A nanobody against a bacterial flavin reductase like domain-containing protein

Our target is a bacterial flavin reductase like domain-containing protein, with this sequence: MIKPIDLDRAYRLLNIGATTLVSAAHEGDADIMAAAWATALDLTPCKATVVIDKSHYTRKLIEKSGFFALMIPTAAIAPIVMNLGTVSKNDNPRKLEECGTCLVTLPEYDMPLLEGCAAWIVFRVVPELHNQEAYDLFIGEAVAAFADDRVFVNGRWNFEEAPDDLRTLHYVAGGHFYTIGDALEVPASA

Our starting nanobody, numbered sequentially rather than by an antibody scheme, is this: QVQLQESGGGLVQAGGSLRLSCAASGTDISDYAIGWYRQAPGKEREFVATINFTGFTSYADSVKGRFTISRDNAKNTVYLQMNSLKPEDTAVYYCAVMEVLHRRPVYWGQGTQVTVSS

A model of the two together, with the target as the first chain:
């Protein structure tokens, strides 16, 4: 039965997309934040959007550097995702250590990459100042992408042969996620 | 309507202890991370402690080892146990609730005064 819901809760209907993390760095400073509202914008070249409130420390790094990474966490690190969303580097300069992150830095890129993610995509900001100012919306064009070959094989996600804790997270509210479910195959058209 | 009500403040001698409570109504705090902040006269509000849904905690360096944050979701209440109090802990203490992923609407309590005399 179709039932109305409170508009104050409507945003939660959109939370069940893939949970993401945002990584950024500038001049030796770095931060990672949790984000529920990132999505693809274009195919080739790959572009994405992500909403980052003006209050986030990570946003200051993005605005200075012109780069960010989107990272796709797995169930194995769900507590770390929650910790990263709980602490602001505005409040605690030891955020990344205290949240329990294990970080990798690639020589070509300044932002740290979080171990336990299934995918990492490095973006250059496409400057759209009105969108950034009015809607906190950032557009990025991908310049590099990486994935865990246990769950991203031949250009597609495949979780069926991997441990369950490598499944991606899909946010509900509070401390609650779904993991990505089992594959559903739609038969070829008759 | 979300409302947060702090209690348990007061006057205490240095070295003493207080336990602050923050009771929530109009929402279920199990959906939020919870924080304590404080503001001394003429100073900006500063972070004290936070706790999330899994029991992860983070503390300001100035209170680490002396203060303990905890939550009781069944009572919809968050606590701050303050031990070994010092005169520099004197402030109005506020609780806050926050969305963990992405946008962070913050609801603030009215505050409770803590005064530590030497």
């Amino acid at each position: 039965m179709i039932k109305p819901i409170d508009l104050d809760r409507a945003y939660r209907l959109l939370n069940i997309g893939a949970t993401t993390l945002v990584s950024a760095a500038h001049e030796g400073d770095a931060d990672i934040m949790a984000a529920a509202w990132a999505t693809a914008l274009d195919l080739t070249p790959c572009k994405a959007t992500v909403v980052i409130d003006k209050s986030h420390y990570t946003r200051k790094l993005i605005e200075k550097s012109g780069f960010f990474a989107l990272m796709i966490p797995t169930a194995a690190i769900a507590p770390i995702v929650m910790n990263l969303g709980t602490v602001s580097k505005n409040d605690n300069p030891r955020k990344l250590e205290e949240c329990g992150t294990c970080l990798v830095t690639l020589p070509e890129y300044d932002m740290p990459l979080l171990e336990g993610c299934a995918a990492w995509i490095v973006f250059r900001v496409v400057p759209e100042l009105h969108n950034q100012e009015a809607y906190d919306l950032f557009i990025g064009e991908a310049v590099a992408a990486f994935a865990d070959d246990r769950v991203f094989v031949n250009g597609r996600w495949n979780f069926e042969e991997a441990p369950d804790d490598l499944r991606t997270l899909h946010y509900v509210a509070g401390g609650h996620f779904y993991t990505i479910g089992d594959a559903l195959e739609v038969p070829a058209s008759a | 309507q979300v409302q947060l009500q702090e209690s348990g403040g007061g006057l205490v001698q240095a070295g003493g202890s207080l336990r602050l409570s923050c009771a929530a109504s109009g929402t279920d705090i199990s959906d939020y991370a919870i924080g304590w902040y404080r503001q001394a006269p003429g100073k900006e509000r500063e972070f004290v402690a936070t706790i999330n849904f899994t029991g992860f905690t983070s503390y300001a360096d100035s209170v680490k080892g002396r203060f303990t944050i905890s939550r009781d979701n069944a009572k919809n209440t968050v606590y701050l146990q303050m031990n070994s109090l010092k005169p520099e802990d004197t402030a109005v203490y506020y609780c806050a609730v926050m969305e963990v992923l992405h946008r962070r609407p913050v609801y603030w309590g009215q505050g409770t005064q803590v005064t530590v005399s030497s």

Plausible as they may look, the structures and binding effects we discuss are all computed, not measured.

We begin in the nanobody's CDR3. If V100K is made, binding to the target is likely to be far poorer. The valine rests against M82 and G85 of the target, and with lysine there, the nanobody has no reliable placement. We have no new contacts to inspect, but a long, positively charged side chain probably fits badly where a compact, neutral one sat. The starting design remains our template, the best design so far, on which each trial builds.

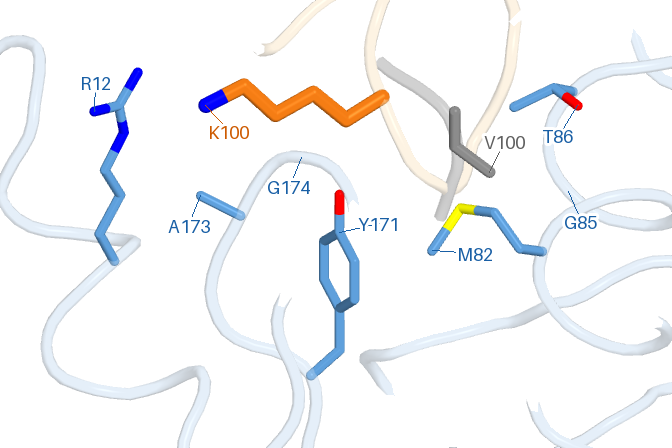
V100K is shown near target R12, M82, G85 and T86, with the old side chain gray, the new one orange and target residues blue. Each close-up shows one of several predicted models, with close polar atoms joined by dashes; a bond that most other predictions lack is treated as absent in the text.

Should D31E in CDR1 and F53P in CDR2 be adopted together, we expect the target to be held more tightly. The glutamate keeps the aspartate's salt bridge to target R12 and its backbone hydrogen bond with G174. The proline, like the phenylalanine, lies against target M82 and G174, though it gives up G175, and the binder's L101 loses touch with M82. The contacts show no obvious gain. Proline may stiffen the loop, but we cannot credit either mutation alone. Both enter the template.

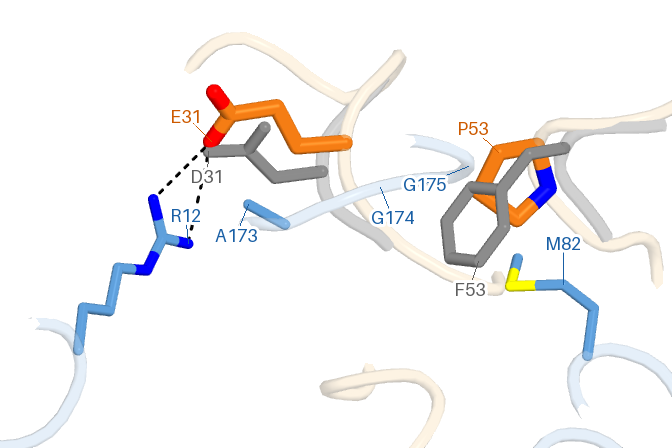
D31E and F53P are shown with target R12, M82, G174 and G175.

Next comes R103Q, in CDR3. All told, this variant is predicted to bind much as the template does. The arginine touches target G85, T86 and S88, hydrogen bonds to the T86 backbone and forms a salt bridge with D91. Glutamine loses that charge pair, but it contacts target H56 and G85 and bonds to the V87 backbone, which may compensate. We keep the arginine.

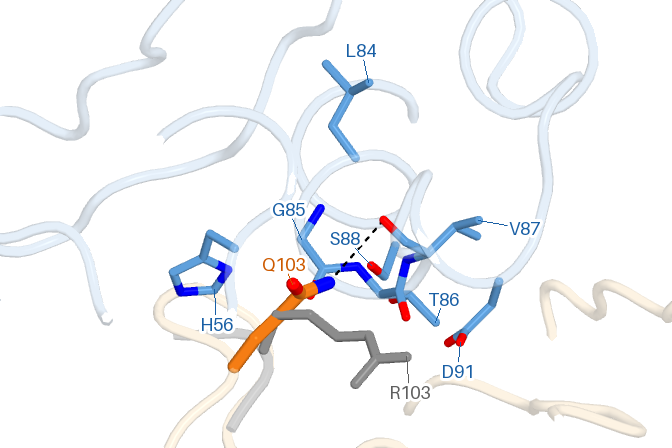
R103Q is shown with target H56, G85, T86, V87 and D91.

Back in CDR1, the E31F variant is modelled to bind about as tightly as the template. The salt bridge with target R12 and the backbone hydrogen bond with G174 both disappear, and the ring settles against A173 and G174. Nonpolar contact seems able to stand in for polar contact here. The template keeps E31.

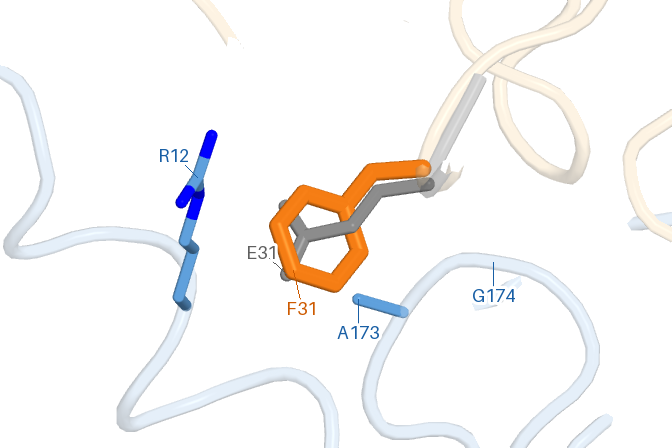
E31F is shown with target R12, A173 and G174.

For P105I, in CDR3, the prediction is an improvement. Neither proline nor isoleucine makes a lasting contact with the target, so the contacts do not explain it. Replacing a proline frees the backbone, which might help the loop settle, but that is only a guess. I105 joins the template.

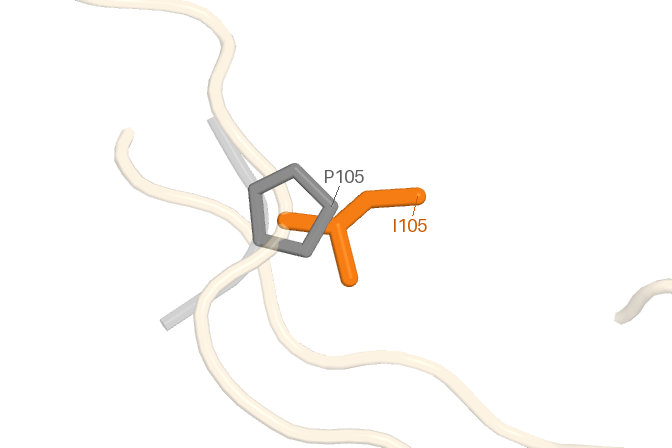
P105I is shown with no target residue near enough to draw.

If we make S30M in CDR1 together with S58Y in CDR2, binding is likely to be poorer. Position 30 only grazes the target with either side chain. At 58, serine's hydrogen bond to target N92 gives way to a tyrosine lying against T86 and V87. Elsewhere, the binder's T27 gains a hydrogen bond to target R9, but its F56 loses target E98 and C99, and its R103 loses the bond to the target's T86 backbone. The bulky tyrosine may be disturbing its neighbours, although this trial cannot separate the mutations. We take neither.

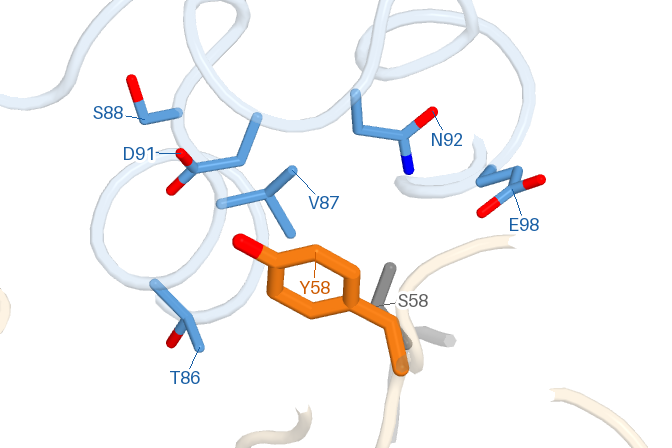
S58Y is shown with target T86, V87, N92 and E98.

Should T54I be adopted in CDR2, the predicted hold on the target is tighter. Threonine only brushes target M82 and G175, whereas isoleucine sits against P79 and M82. Both of those side chains are nonpolar, so a larger hydrocarbon group probably covers them better than a small one carrying a hydroxyl. We carry I54 forward.

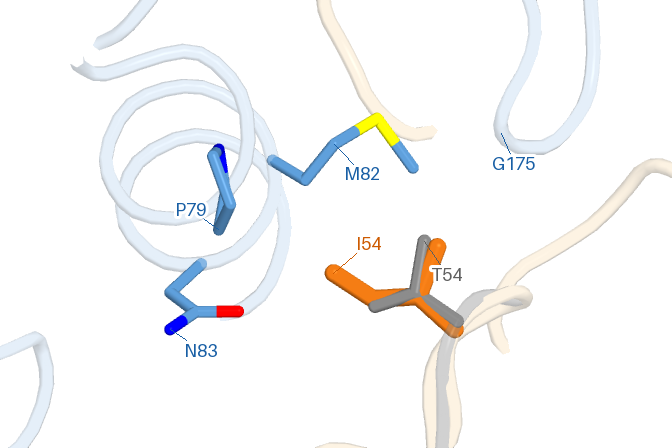
T54I is shown with target P79, M82, N83 and G175.

Nearby in the same loop we try N52R. All told, this variant is expected to bind far more weakly. The asparagine hydrogen bonds to target N83 and T86 and fits closely against T86. With arginine, no dependable bound arrangement emerges. A reasonable inference is that a short amide suits this spot and a long, charged side chain cannot reproduce its geometry. N52 stays.

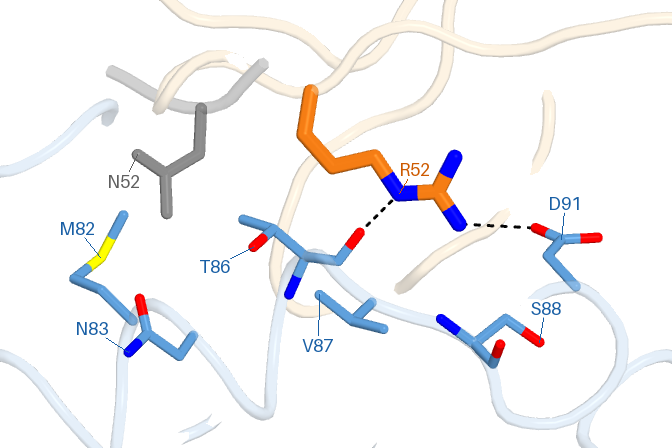
N52R is shown with target M82, N83, T86 and V87.

Still in CDR2, the F56S variant is computed to bind less tightly than the template. The phenylalanine spans target N83, V87, E98 and C99, while serine offers just a hydrogen bond to N83. The binder's T50 also loses its contact with target T86, and its N52 loses the hydrogen bond to that residue. New contacts, from binder A33 to target T86 and binder Y37 to target D91, apparently do not make up for the missing ring. We keep F56.

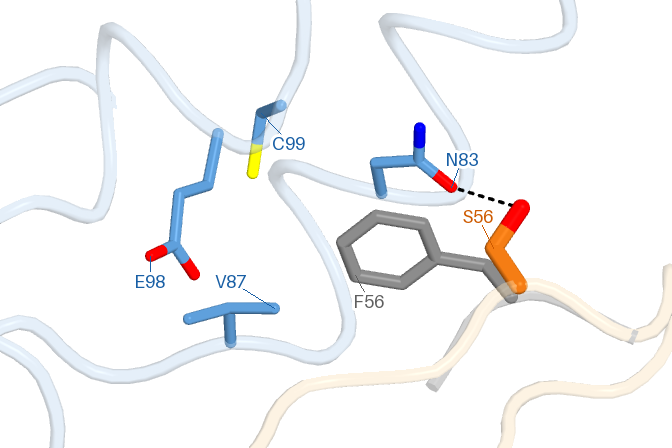
F56S is shown with target N83, V87, E98 and C99.

For V100N, in CDR3, the prediction is a neutral change. Asparagine preserves valine's contact with target M82, drops G85, and adds hydrogen bonds to the M82 backbone and to T86. The binder's L101 picks up target V81 and M82, while its T50 and R103 lose their packing against target T86 and G85, respectively. Gains and losses seem to balance, so polarity as such looks acceptable here. The template is unchanged.

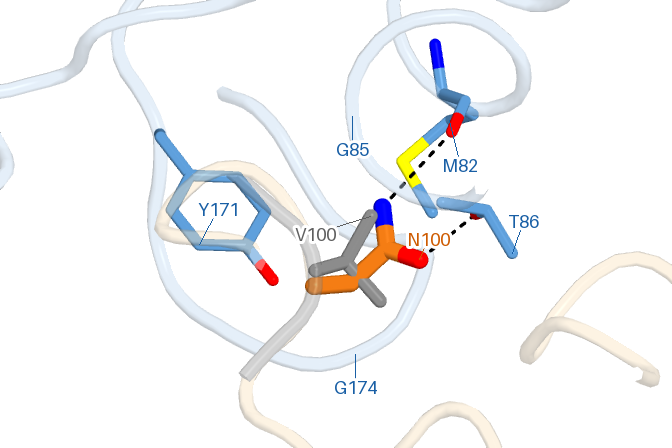
V100N is shown with target M82, G85 and T86.

If E99D and L101Y are made together in CDR3, poorer binding is likely. The glutamate touches and hydrogen bonds to target Y11 and forms a salt bridge with R12. Aspartate, one carbon shorter, only skims Y11 and G85, and the binder's E31 also loses a salt bridge with target R9. Meanwhile the tyrosine keeps leucine's contacts with target T19 and Y171, adds A34, A35 and A36, and bonds to the A35 backbone. The lost reach at 99 may outweigh those additions, but neither mutation is tested alone. We set both aside.

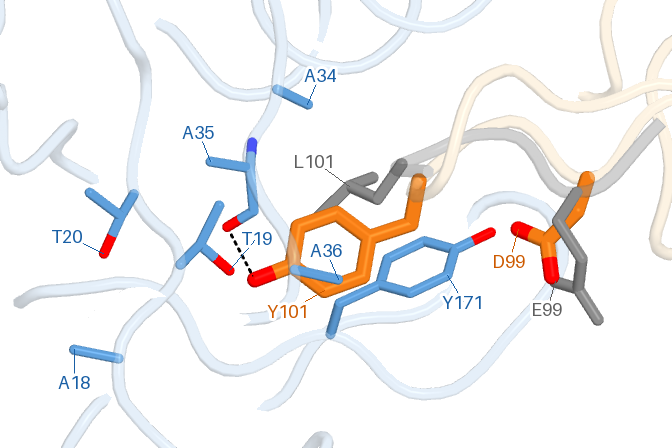
E99D and L101Y are shown with target T19, A34, A35, A36 and Y171.

Should V100R be adopted, we expect the target to be held far more weakly. In place of valine's fit against target M82 and G85, arginine brings a positive charge close to target R12. The binder's E31 loses its salt bridge to target R9, and its T50 and E99 lose packing on target T86 and Y11. Its E31 and Y37 do gain contacts with target A173 and D91. Since lysine also fares badly and asparagine is tolerated, charge repulsion, perhaps with excess length, is the likely cause. Valine stays.

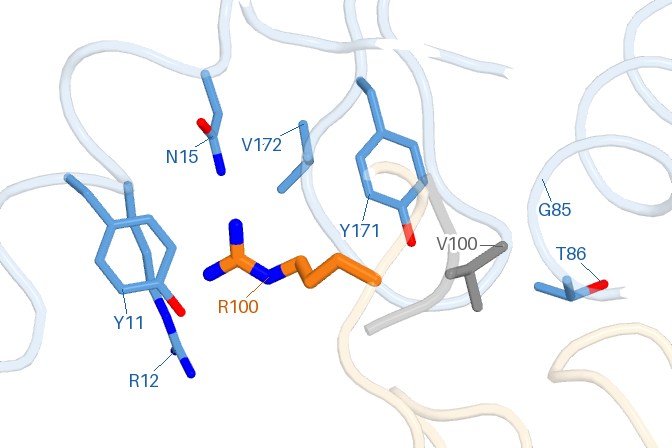
V100R is shown with target Y11, R12, N15, G85 and Y171.

Now we pair N52L in CDR2 with R103D in CDR3. All told, this variant is predicted to bind much more weakly, and it cannot be placed on the target with confidence. Leucine's side chain cannot make asparagine's hydrogen bonds to target N83 and T86. Aspartate would put a negative charge where arginine pairs with target D91. Either could be responsible, and neither goes forward.

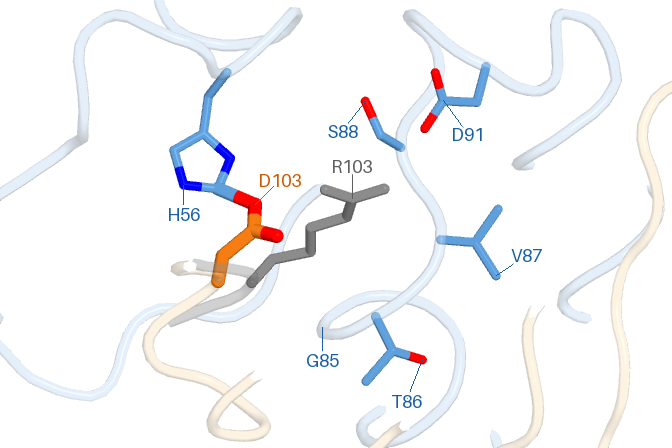
R103D is shown with target G85, T86 and D91.

The V100I variant is modelled to bind about as tightly as the template. Isoleucine meets target M82 and G85 just as valine does, and the binder's Y37 gains a hydrogen bond to target D91. The extra carbon seems to fit without adding much, so we retain valine.

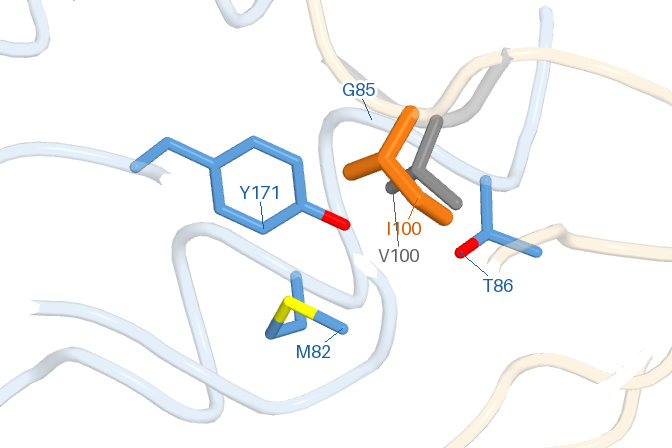
V100I is shown with target M82, G85, T86 and Y171.

For R104S, further along CDR3, the computed verdict is a neutral change. Arginine lies against target D53 and forms a salt bridge with it, while serine makes no persistent contact. The binder's E31 gains contact with target A173, and its Y37 bonds to target D91. These may compensate, or the salt bridge may simply contribute little. The template keeps R104.

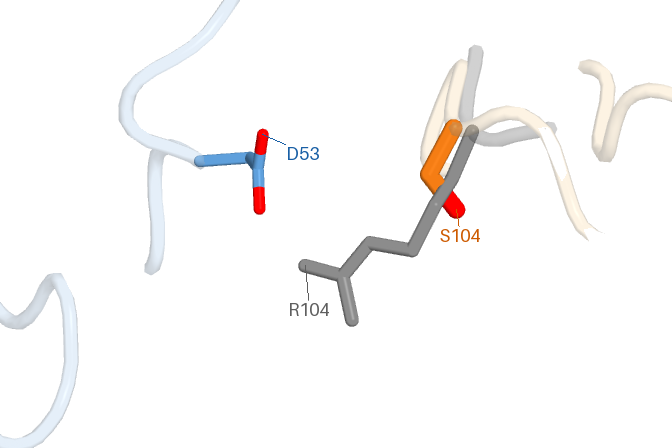
R104S is shown with target D53.

If F56A is made in CDR2, binding is likely to be far poorer. Of the target residues under the ring, N83, V87, E98 and C99, alanine faintly reaches only N83, and the binder's T50 loses target T86. As with serine, removing the ring appears costly, and alanine's lack of a compensating hydrogen bond may explain the larger drop. F56 stays.

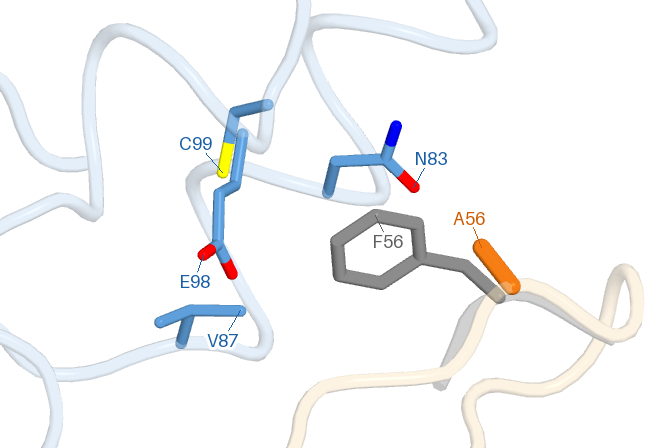
F56A is shown with target N83, V87, E98 and C99.

Our best design therefore carries D31E, F53P, T54I and P105I. It is predicted to bind far better than the starting nanobody, with a confidently modelled interface, and this is its sequence: QVQLQESGGGLVQAGGSLRLSCAASGTDISEYAIGWYRQAPGKEREFVATINPIGFTSYADSVKGRFTISRDNAKNTVYLQMNSLKPEDTAVYYCAVMEVLHRRIVYWGQGTQVTVSS

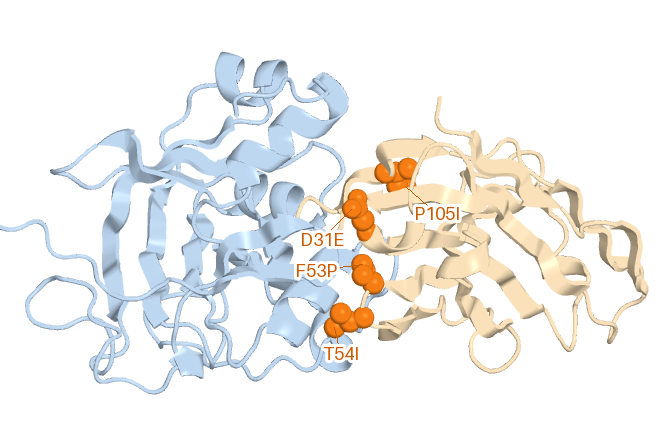
The whole final complex is shown with the target pale blue, the binder pale orange and the side chains that differ from the start as orange spheres.

So what does this target want from a binder? In the nanobody's CDR2, the predictions favor a broad ring at 56 across target N83, V87, E98 and C99, a short hydrogen-bonding amide at 52 for target N83 and T86, and a hydrophobic side chain at 54 against target P79 and M82. They favor the binder's E31 and P53 as a pair, and isoleucine over proline at 105 for reasons the contacts leave open.

In CDR3, they favor a compact, uncharged residue at 100, where valine, isoleucine and asparagine all serve. Less certainly, because the evidence comes from paired mutations, they favor glutamate at 99 to reach target Y11 and R12, and a small polar residue at CDR2 position 58. The salt bridges from binder positions 31, 103 and 104 each appear replaceable. Above all, the predictions advise against a long, positive side chain at 100, arginine at 52, and a small residue in place of the ring at 56.